Client: My target is the ribosomal silencing factor RsfS from Chloroflexota: MLIIVVLKINNHLIDQIIEIAESKQASDLILLDVSPDCDFADLFIIMSAETKRQIKSILDDIMIELKKNGLDKRRVDGDNTLEWVVIDYGDLIVHIFDEKNREKYSIENVWGKSKEIVRIQ

My starting design is a 64-residue minibinder: GLSELEIRARKKLVRYAVHLRRKNPDLSYEESHARIGDVFARAEASPDPVQVIQDAYDEVMAQR

This is the structural model for those sequences.
């Protein structure tokens, strides 16, 4: 069962990010409430992609959608050839990993007091 | 699974990554990723990886 629990008025933003990720065939997407033991953010969205090009494509579409909604990106720039992308929207952090680094860092398994709100394979 | 030490180190690493970019908004993503990778590599080579990452974080937070 897919359950989305949104604690802020930006339910739409989270839904849009998830829809973009799914349309770009991201995998292993998790929405995680990290607020119990994280002092710099409330929510993580964590997802995997197979290639650096796919990561770039997901990132670009997320940034376009945020602009359309009047939400300027926090700090994302440069040519994305990396294996781990972090998009910082203050209370929400979006993580896009290639599959190798998703397993290596295992950050969804690190926040043990976190609550998994959404999981999409 | 990850050991408790590995869990603590990875929490600190994510915290470092986020705050590095917040304190250095003009740093390109490639440059910030290189610094993050270096800190993680140094931590993996250390008997005290949590302290390695904490020291890097403290240096970032000491910036103006």
């Amino acid at each position: 069962m897919l359950i989305i629990v949104v604690l802020k008025i930006n339910n739409h933003l989270i839904d849009q990010i998830i829809e973009i990720a799914e349309s770009k065939q991201a995998s292993d997407l998790i929405l995680l409430d990290v607020s119990p033991d994280c002092d710099f953010a409330d929510l993580f969205i964590i997802m995997s992609a197979e290639t650096k090009r796919q990561i770039k494509s997901i990132l670009d579409d997320i940034m376009i959608e945020l602009k359309k909604n009047g939400l300027d990106k926090r700090r994302v720039d440069g040519d994305n050839t990396l294996e781990w992308v972090v998009i910082d929207y203050g209370d929400l952090i979006v993580h896009i990993f290639d599959e190798k680094n998703r397993e290596k860092y295992s950050i969804e398994n690190v926040w043990g007091k976190s609550k998994e709100i959404v999981r999409i394979q | 699974g990850l050991s408790e030490l590995e869990i603590r180190a990875r929490k600190k690493l994510v915290r470092y990554a986020v705050h590095l970019r917040r304190k250095n908004p003009d740093l390109s993503y490639e440059e910030s990723h290189a610094r993050i990778g270096d800190v993680f590599a140094r931590a993996e080579a250390s008997p005290d990886p949590v302290q390695v990452i904490q020291d890097a974080y403290d240096e970032v937070m000491a910036q103006r």

How does it sit?

Consultant: Every structure and outcome here is a model's prediction, with no laboratory measurement behind it. The binder's first helix lies across target Phe40, Trp84, Tyr105, Val110 and Trp111, with Val14 among the aromatic rings. Binder Lys11, Arg15 and Arg22 form salt bridges with target Asp37, Asp39 and Asp88, respectively. From the second helix, Tyr29 reaches target Asp77 and Val85.

Client: What happens on changing binder valine 18 to methionine?

Consultant: It underperforms in silico. Val18 rests against target Phe40, whereas the variant has no reliable placement. A longer, flexible chain may fit that spot poorly.

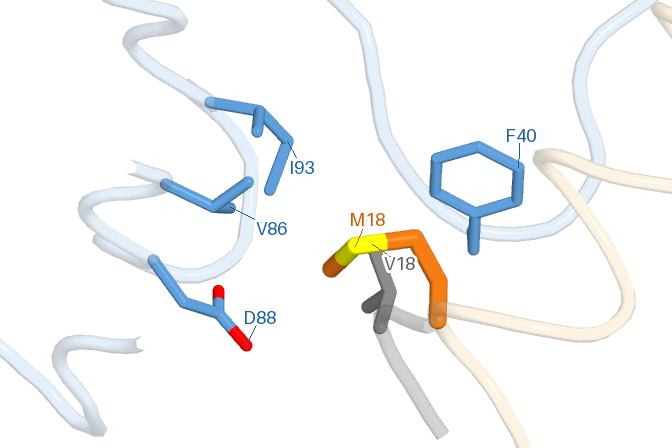
Valine 18 to methionine near target Phe40 and Ile93, with the old side chain gray, the new one orange and target residues blue. Here and below, any dashes link polar atoms that lie close in one sampled model; the text follows the consensus of the predictions, so the two can differ.

Client: How about arginine 10 to glutamine, lysine 11 to isoleucine and proline 25 to glutamate?

Consultant: That comes out behind in the prediction, with uncertain docking. Arg10 hydrogen-bonds to the backbone of target Lys104 and Tyr105, Lys11 pairs with target Asp37, and Pro25 only grazes the target. Removing those positive charges could matter, but the mutations cannot be judged separately.

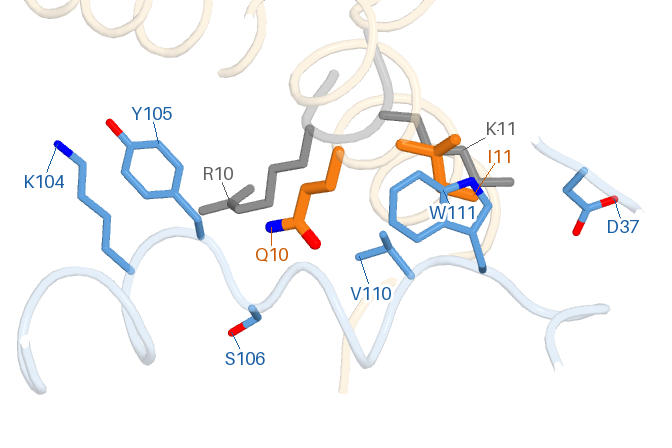
Arginine 10 to glutamine and lysine 11 to isoleucine, near target Asp37, Tyr105 and Val110.

Client: And arginine 10 to valine, valine 18 to asparagine and leucine 27 to asparagine?

Consultant: A predicted loss, without a dependable pose. Valine cannot make Arg10's side-chain hydrogen bonds, and Asn18 replaces a hydrophobic partner of target Phe40 with a polar one. Either could contribute. Leu27, in the loop, has no lasting contact to lose.

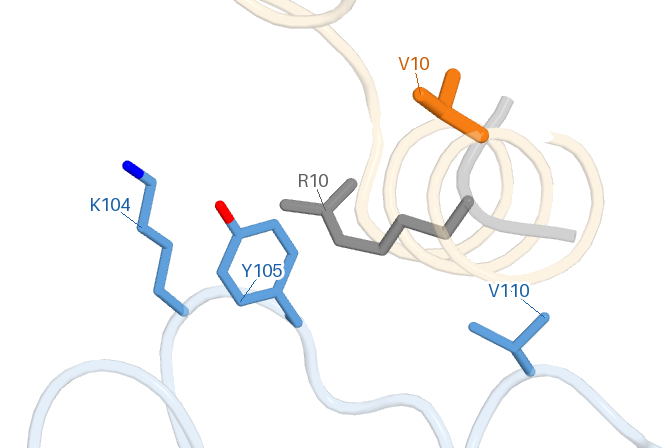
Arginine 10 to valine, laid onto the earlier pose, near target Lys104, Tyr105 and Val110.

Client: What about lysine 11 to methionine with phenylalanine 40 to leucine?

Consultant: The pair underperforms in silico and cannot be placed with confidence. Methionine lacks the charge that pairs with target Asp37, while leucine removes the binder ring lying against target Lys104 and Tyr105. Their shares of the loss are unknown.

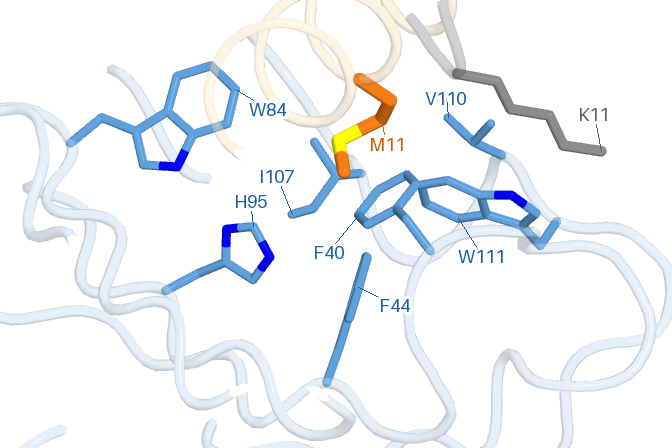
Lysine 11 to methionine near target Phe40, Val110 and Trp111.

Client: Valine 39 to alanine?

Consultant: This comes out ahead in the prediction and becomes the parent, the design that further mutations build on. Neither side chain steadily touches the target, but binder His33 gains packing and a hydrogen bond with target Glu83. The effect seems indirect, perhaps through how the second helix settles.

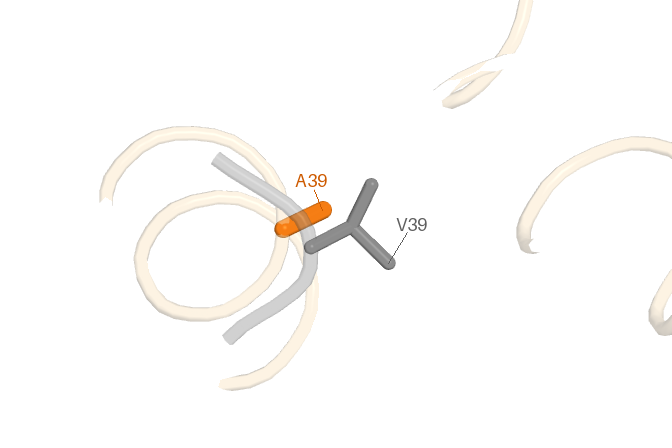
Valine 39 to alanine, with no target residue close enough to draw.

Client: Leucine 13 to tyrosine together with glutamate 30 to glutamine?

Consultant: The variant falls behind in the prediction, its position unresolved. In the parent, Leu13 nestles against target Trp84 and Tyr105, and Glu30 touches target Thr81. Tyrosine might crowd those rings, though the glutamine could also be responsible.

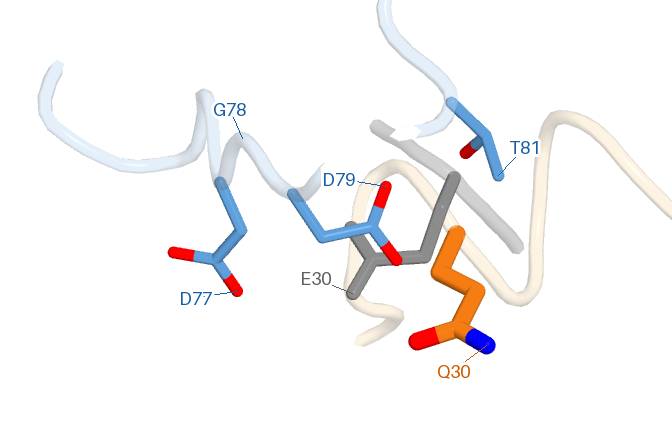
Glutamate 30 to glutamine near target Asp79 and Thr81.

Client: What of isoleucine 7 to arginine, arginine 15 to glutamate and serine 28 to threonine?

Consultant: Together they outperform the parent in silico, and all three carry forward. Arg7 keeps the contact with target Val110 and adds a hydrogen bond to its backbone. Thr28 sits more closely against target Asp77, and binder Lys11 gains a bond to the backbone of target Asp37. Glu15 still touches target Phe40 but trades the salt bridge with Asp39 for a nearby like charge, so the gain comes despite an apparent drawback.

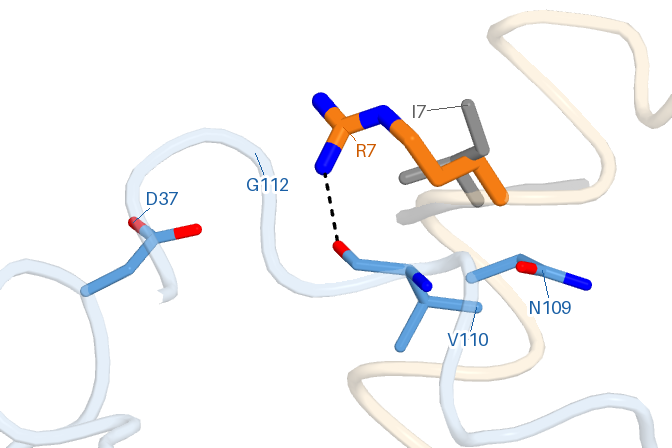
Isoleucine 7 to arginine near target Asp37 and Val110.

Client: Lysine 11 to glutamine?

Consultant: A large predicted gain, making this the new parent. Glutamine gives up the bonds to target Asp37 but hydrogen-bonds to the backbone of Val110, still packing against Val110 and Trp111. Binder His33 now engages target Tyr105, and Tyr29 reaches target Val86. Removing a positive charge one helical turn from Arg7 may also help.

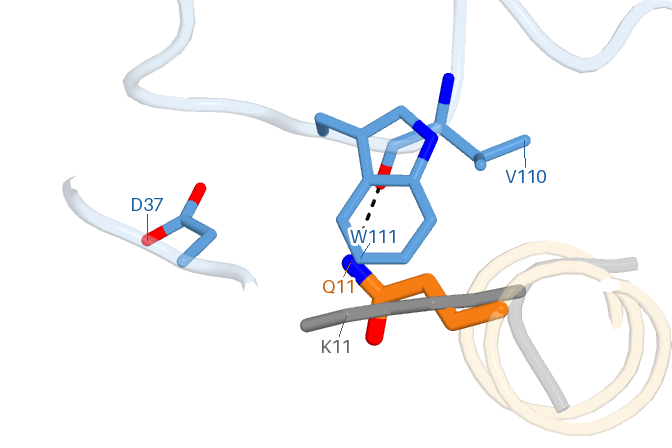
Lysine 11 to glutamine near target Asp37, Val110 and Trp111.

Client: Valine 18 to tyrosine?

Consultant: It underperforms badly in silico, with no trustworthy pose. Val18 fits against target Phe40 and Ile93. As with methionine, the likely trouble is too much side chain for the space.

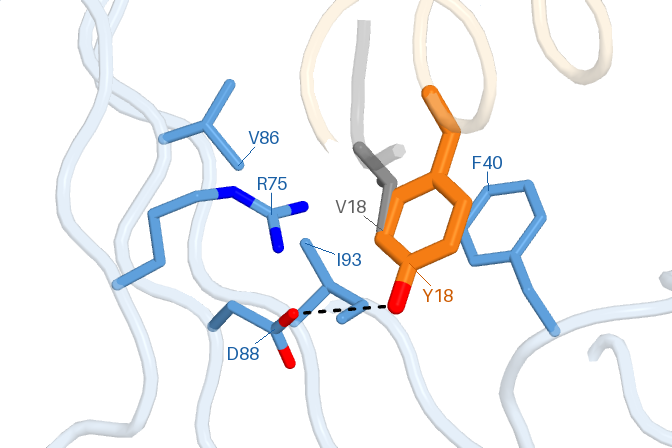
Valine 18 to tyrosine near target Phe40, Val86 and Ile93.

Client: Leucine 2 to methionine with threonine 28 to methionine?

Consultant: The prediction is essentially level, so the parent stays. Met2 leans more firmly on target Val110, and Met28 spreads over target Val76, Gly78 and Asp79. However, among other shifts, binder Arg10 loses its packing on target Tyr105 and Tyr29 leaves target Leu59. The changes may cancel.

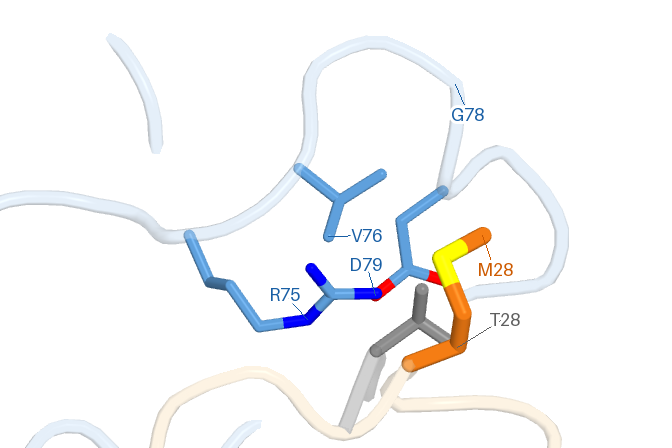
Threonine 28 to methionine near target Val76, Gly78 and Asp79.

Client: Tyrosine 29 to glutamate and aspartate 38 to glutamine?

Consultant: That comes out far behind in the prediction, and no convincing complex emerges. Tyr29 covers target Leu59, Leu82, Val85 and Val86, a hydrophobic patch ill suited to a carboxylate. Asp38 has no regular contact, so position 29 is the likelier cause, though it is not isolated.

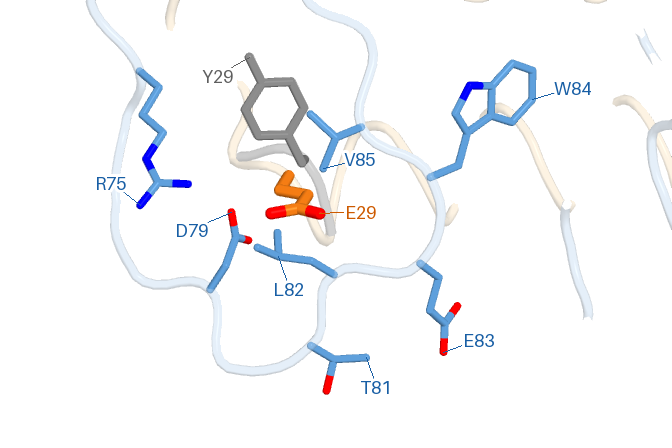
Tyrosine 29 to glutamate, laid onto the earlier pose, near target Leu82 and Val85.

Client: Arginine 7 to tyrosine with threonine 28 to glutamate?

Consultant: A large predicted loss. Tyr7 still touches target Val110 but lacks the backbone hydrogen bond, and Glu28 brings a negative charge near target Asp77. Binder His33 also loses its bond to target Tyr105. Either mutation could be unsettling the interface.

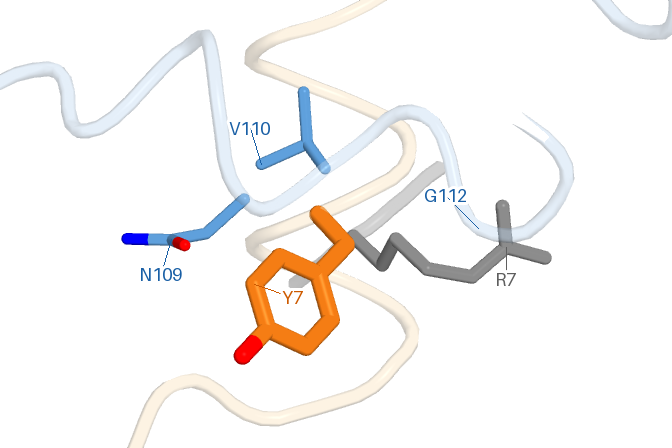
Arginine 7 to tyrosine near target Asn109 and Val110.

Client: Arginine 7 to phenylalanine alone?

Consultant: This underperforms sharply in silico, leaving the binder's position in doubt. Phenylalanine cannot reproduce Arg7's bond to target Val110, but the starting isoleucine has no such bond either. A broad, rigid ring may simply fit poorly here.

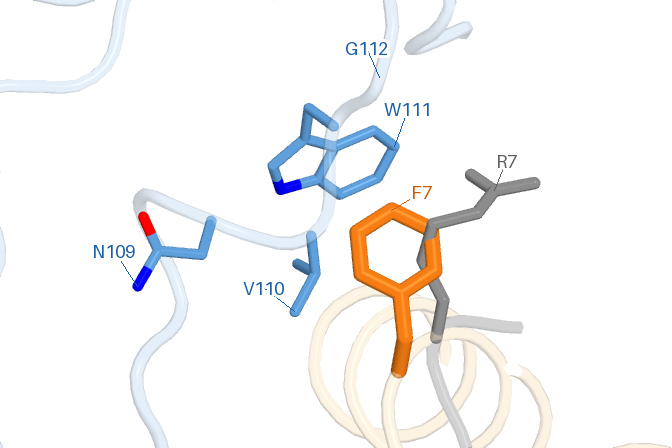
Arginine 7 to phenylalanine near target Val110 and Trp111.

Client: Arginine 21 to phenylalanine?

Consultant: It lands far behind in the prediction, without a settled pose. Arg21 only brushes target Val86 in the parent, so its contacts do not explain the size of the loss.

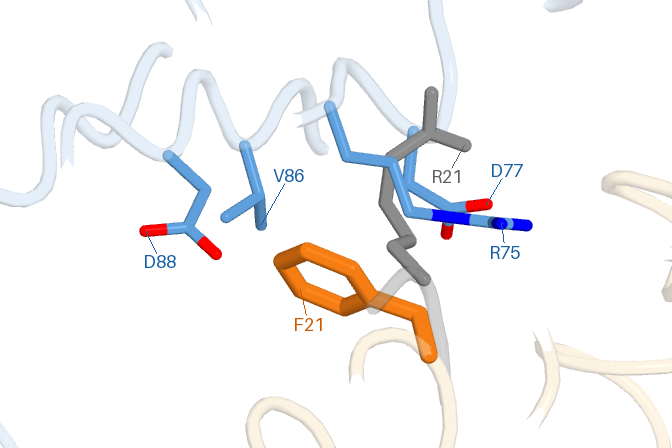
Arginine 21 to phenylalanine near target Arg75, Val86 and Asp88.

Client: Arginine 10 to methionine, arginine 21 to leucine and glutamate 30 to leucine?

Consultant: The predicted loss is large, and the binder shifts. Met10 adds contact with target Trp84 but cannot bond to the Tyr105 backbone as arginine does. Leu21 meets target Arg75, Val76 and Asp77, Leu30 lets go of target Thr81, and binder Tyr29 leaves target Leu59 and Leu82. The new hydrophobic contacts apparently do not make up for what is lost.

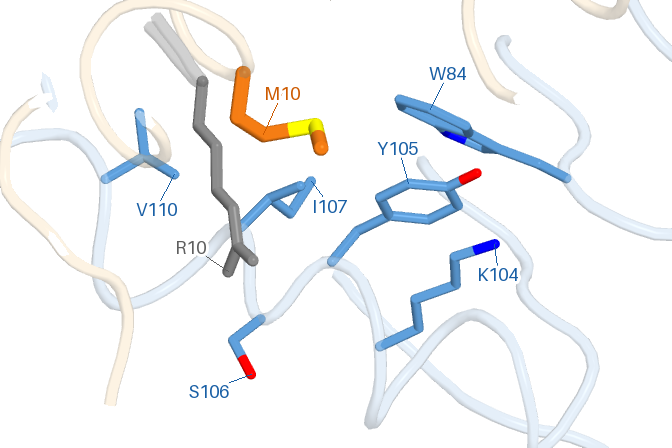
Arginine 10 to methionine near target Trp84, Tyr105 and Val110.

Client: Glutamate 30 to phenylalanine?

Consultant: The variant underperforms heavily in silico, with no clear docking. Glu30 touches target Thr81 and sits near the like charge of Asp79, yet removing that charge this way brings no benefit. A bulky ring may suit this polar loop poorly.

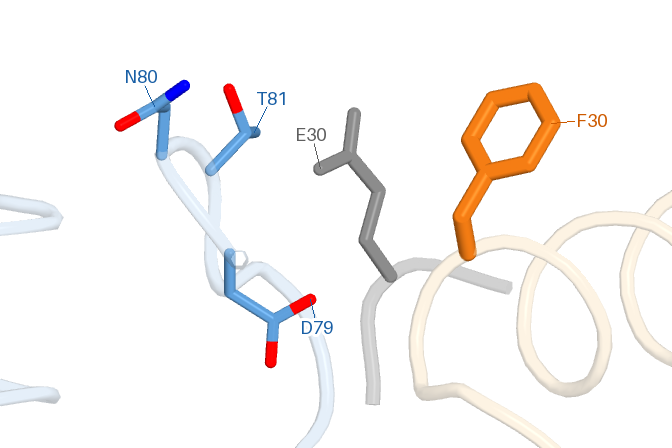
Glutamate 30 to phenylalanine, laid onto the earlier pose, near target Asp79, Asn80 and Thr81.

Client: Arginine 10 to lysine?

Consultant: It comes out far behind in the prediction. Lysine still lies against target Tyr105 and Val110, but its backbone hydrogen bond goes to Lys104 instead of Tyr105, and binder His33 loses hold of Tyr105. That suggests arginine's reach and flat guanidinium group matter beyond its charge.

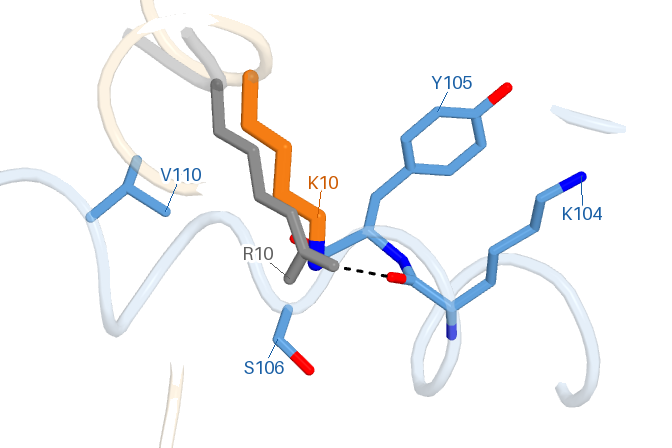
Arginine 10 to lysine near target Lys104, Tyr105 and Val110.

Client: Arginine 7 to isoleucine with glutamine 11 to lysine?

Consultant: This outperforms the parent in silico and is kept. Both positions give up hydrogen bonds to the backbone of target Val110 but retain their packing, and Lys11 regains its salt bridge with target Asp37. Since glutamine is favored over lysine when Arg7 is present, the two positions appear coupled, perhaps because neighboring positive charges interfere.

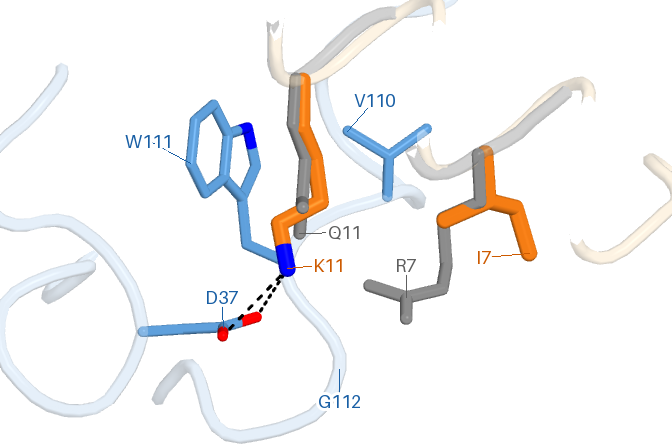
Arginine 7 to isoleucine and glutamine 11 to lysine, near target Asp37, Val110 and Trp111.

Client: Which design is best overall?

Consultant: That variant, which has a confidently modelled interface and is far ahead of the start in the prediction: GLSELEIRARKKLVEYAVHLRRKNPDLTYEESHARIGDAFARAEASPDPVQVIQDAYDEVMAQR

With positions 7 and 11 restored, its only mutations are arginine 15 to glutamate, serine 28 to threonine and valine 39 to alanine. Binder Thr28, Tyr29 and Glu30 now hydrogen-bond with target Asp79, and Asp26 pairs with target Arg74. The contributions of Glu15 and Thr28 remain unseparated.

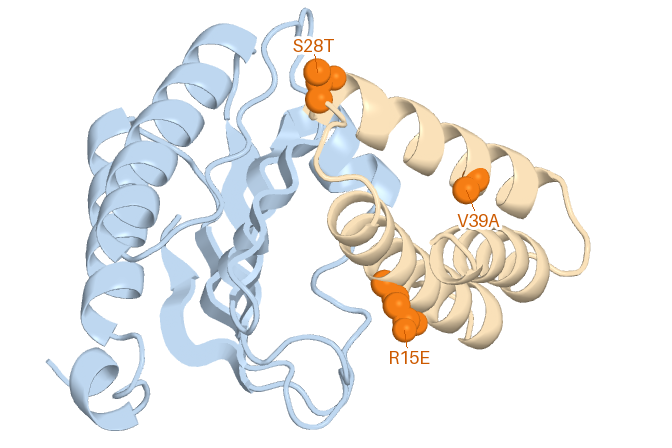
The final complex, with the target pale blue, the binder pale orange and side chains that differ from the start as orange spheres.

Client: So what does this target want from a binder?

Consultant: The predictions favor modestly sized hydrophobic residues along the first helix: Ile7 on target Val110, Leu13 on Trp84 and Tyr105, and Val14 and Val18 around Phe40. Beside them belong Arg10 for the target's Tyr105 backbone, Lys11 for its Asp37 and Arg22 for its Asp88, although positions 14 and 22 are never varied. On the second helix, the favored design has Tyr29 over target Leu59 and Val85, His33 against Glu83 and Tyr105, and a small alanine at 39, away from the interface. Threonine at 28 and glutamate at 30 meet the target's polar loop.

The predictions disfavor aromatic rings at binder positions 7, 18, 21 and 30, methionine at 18, lysine in place of Arg10, Arg7 combined with Lys11, and probably a negative charge at 29.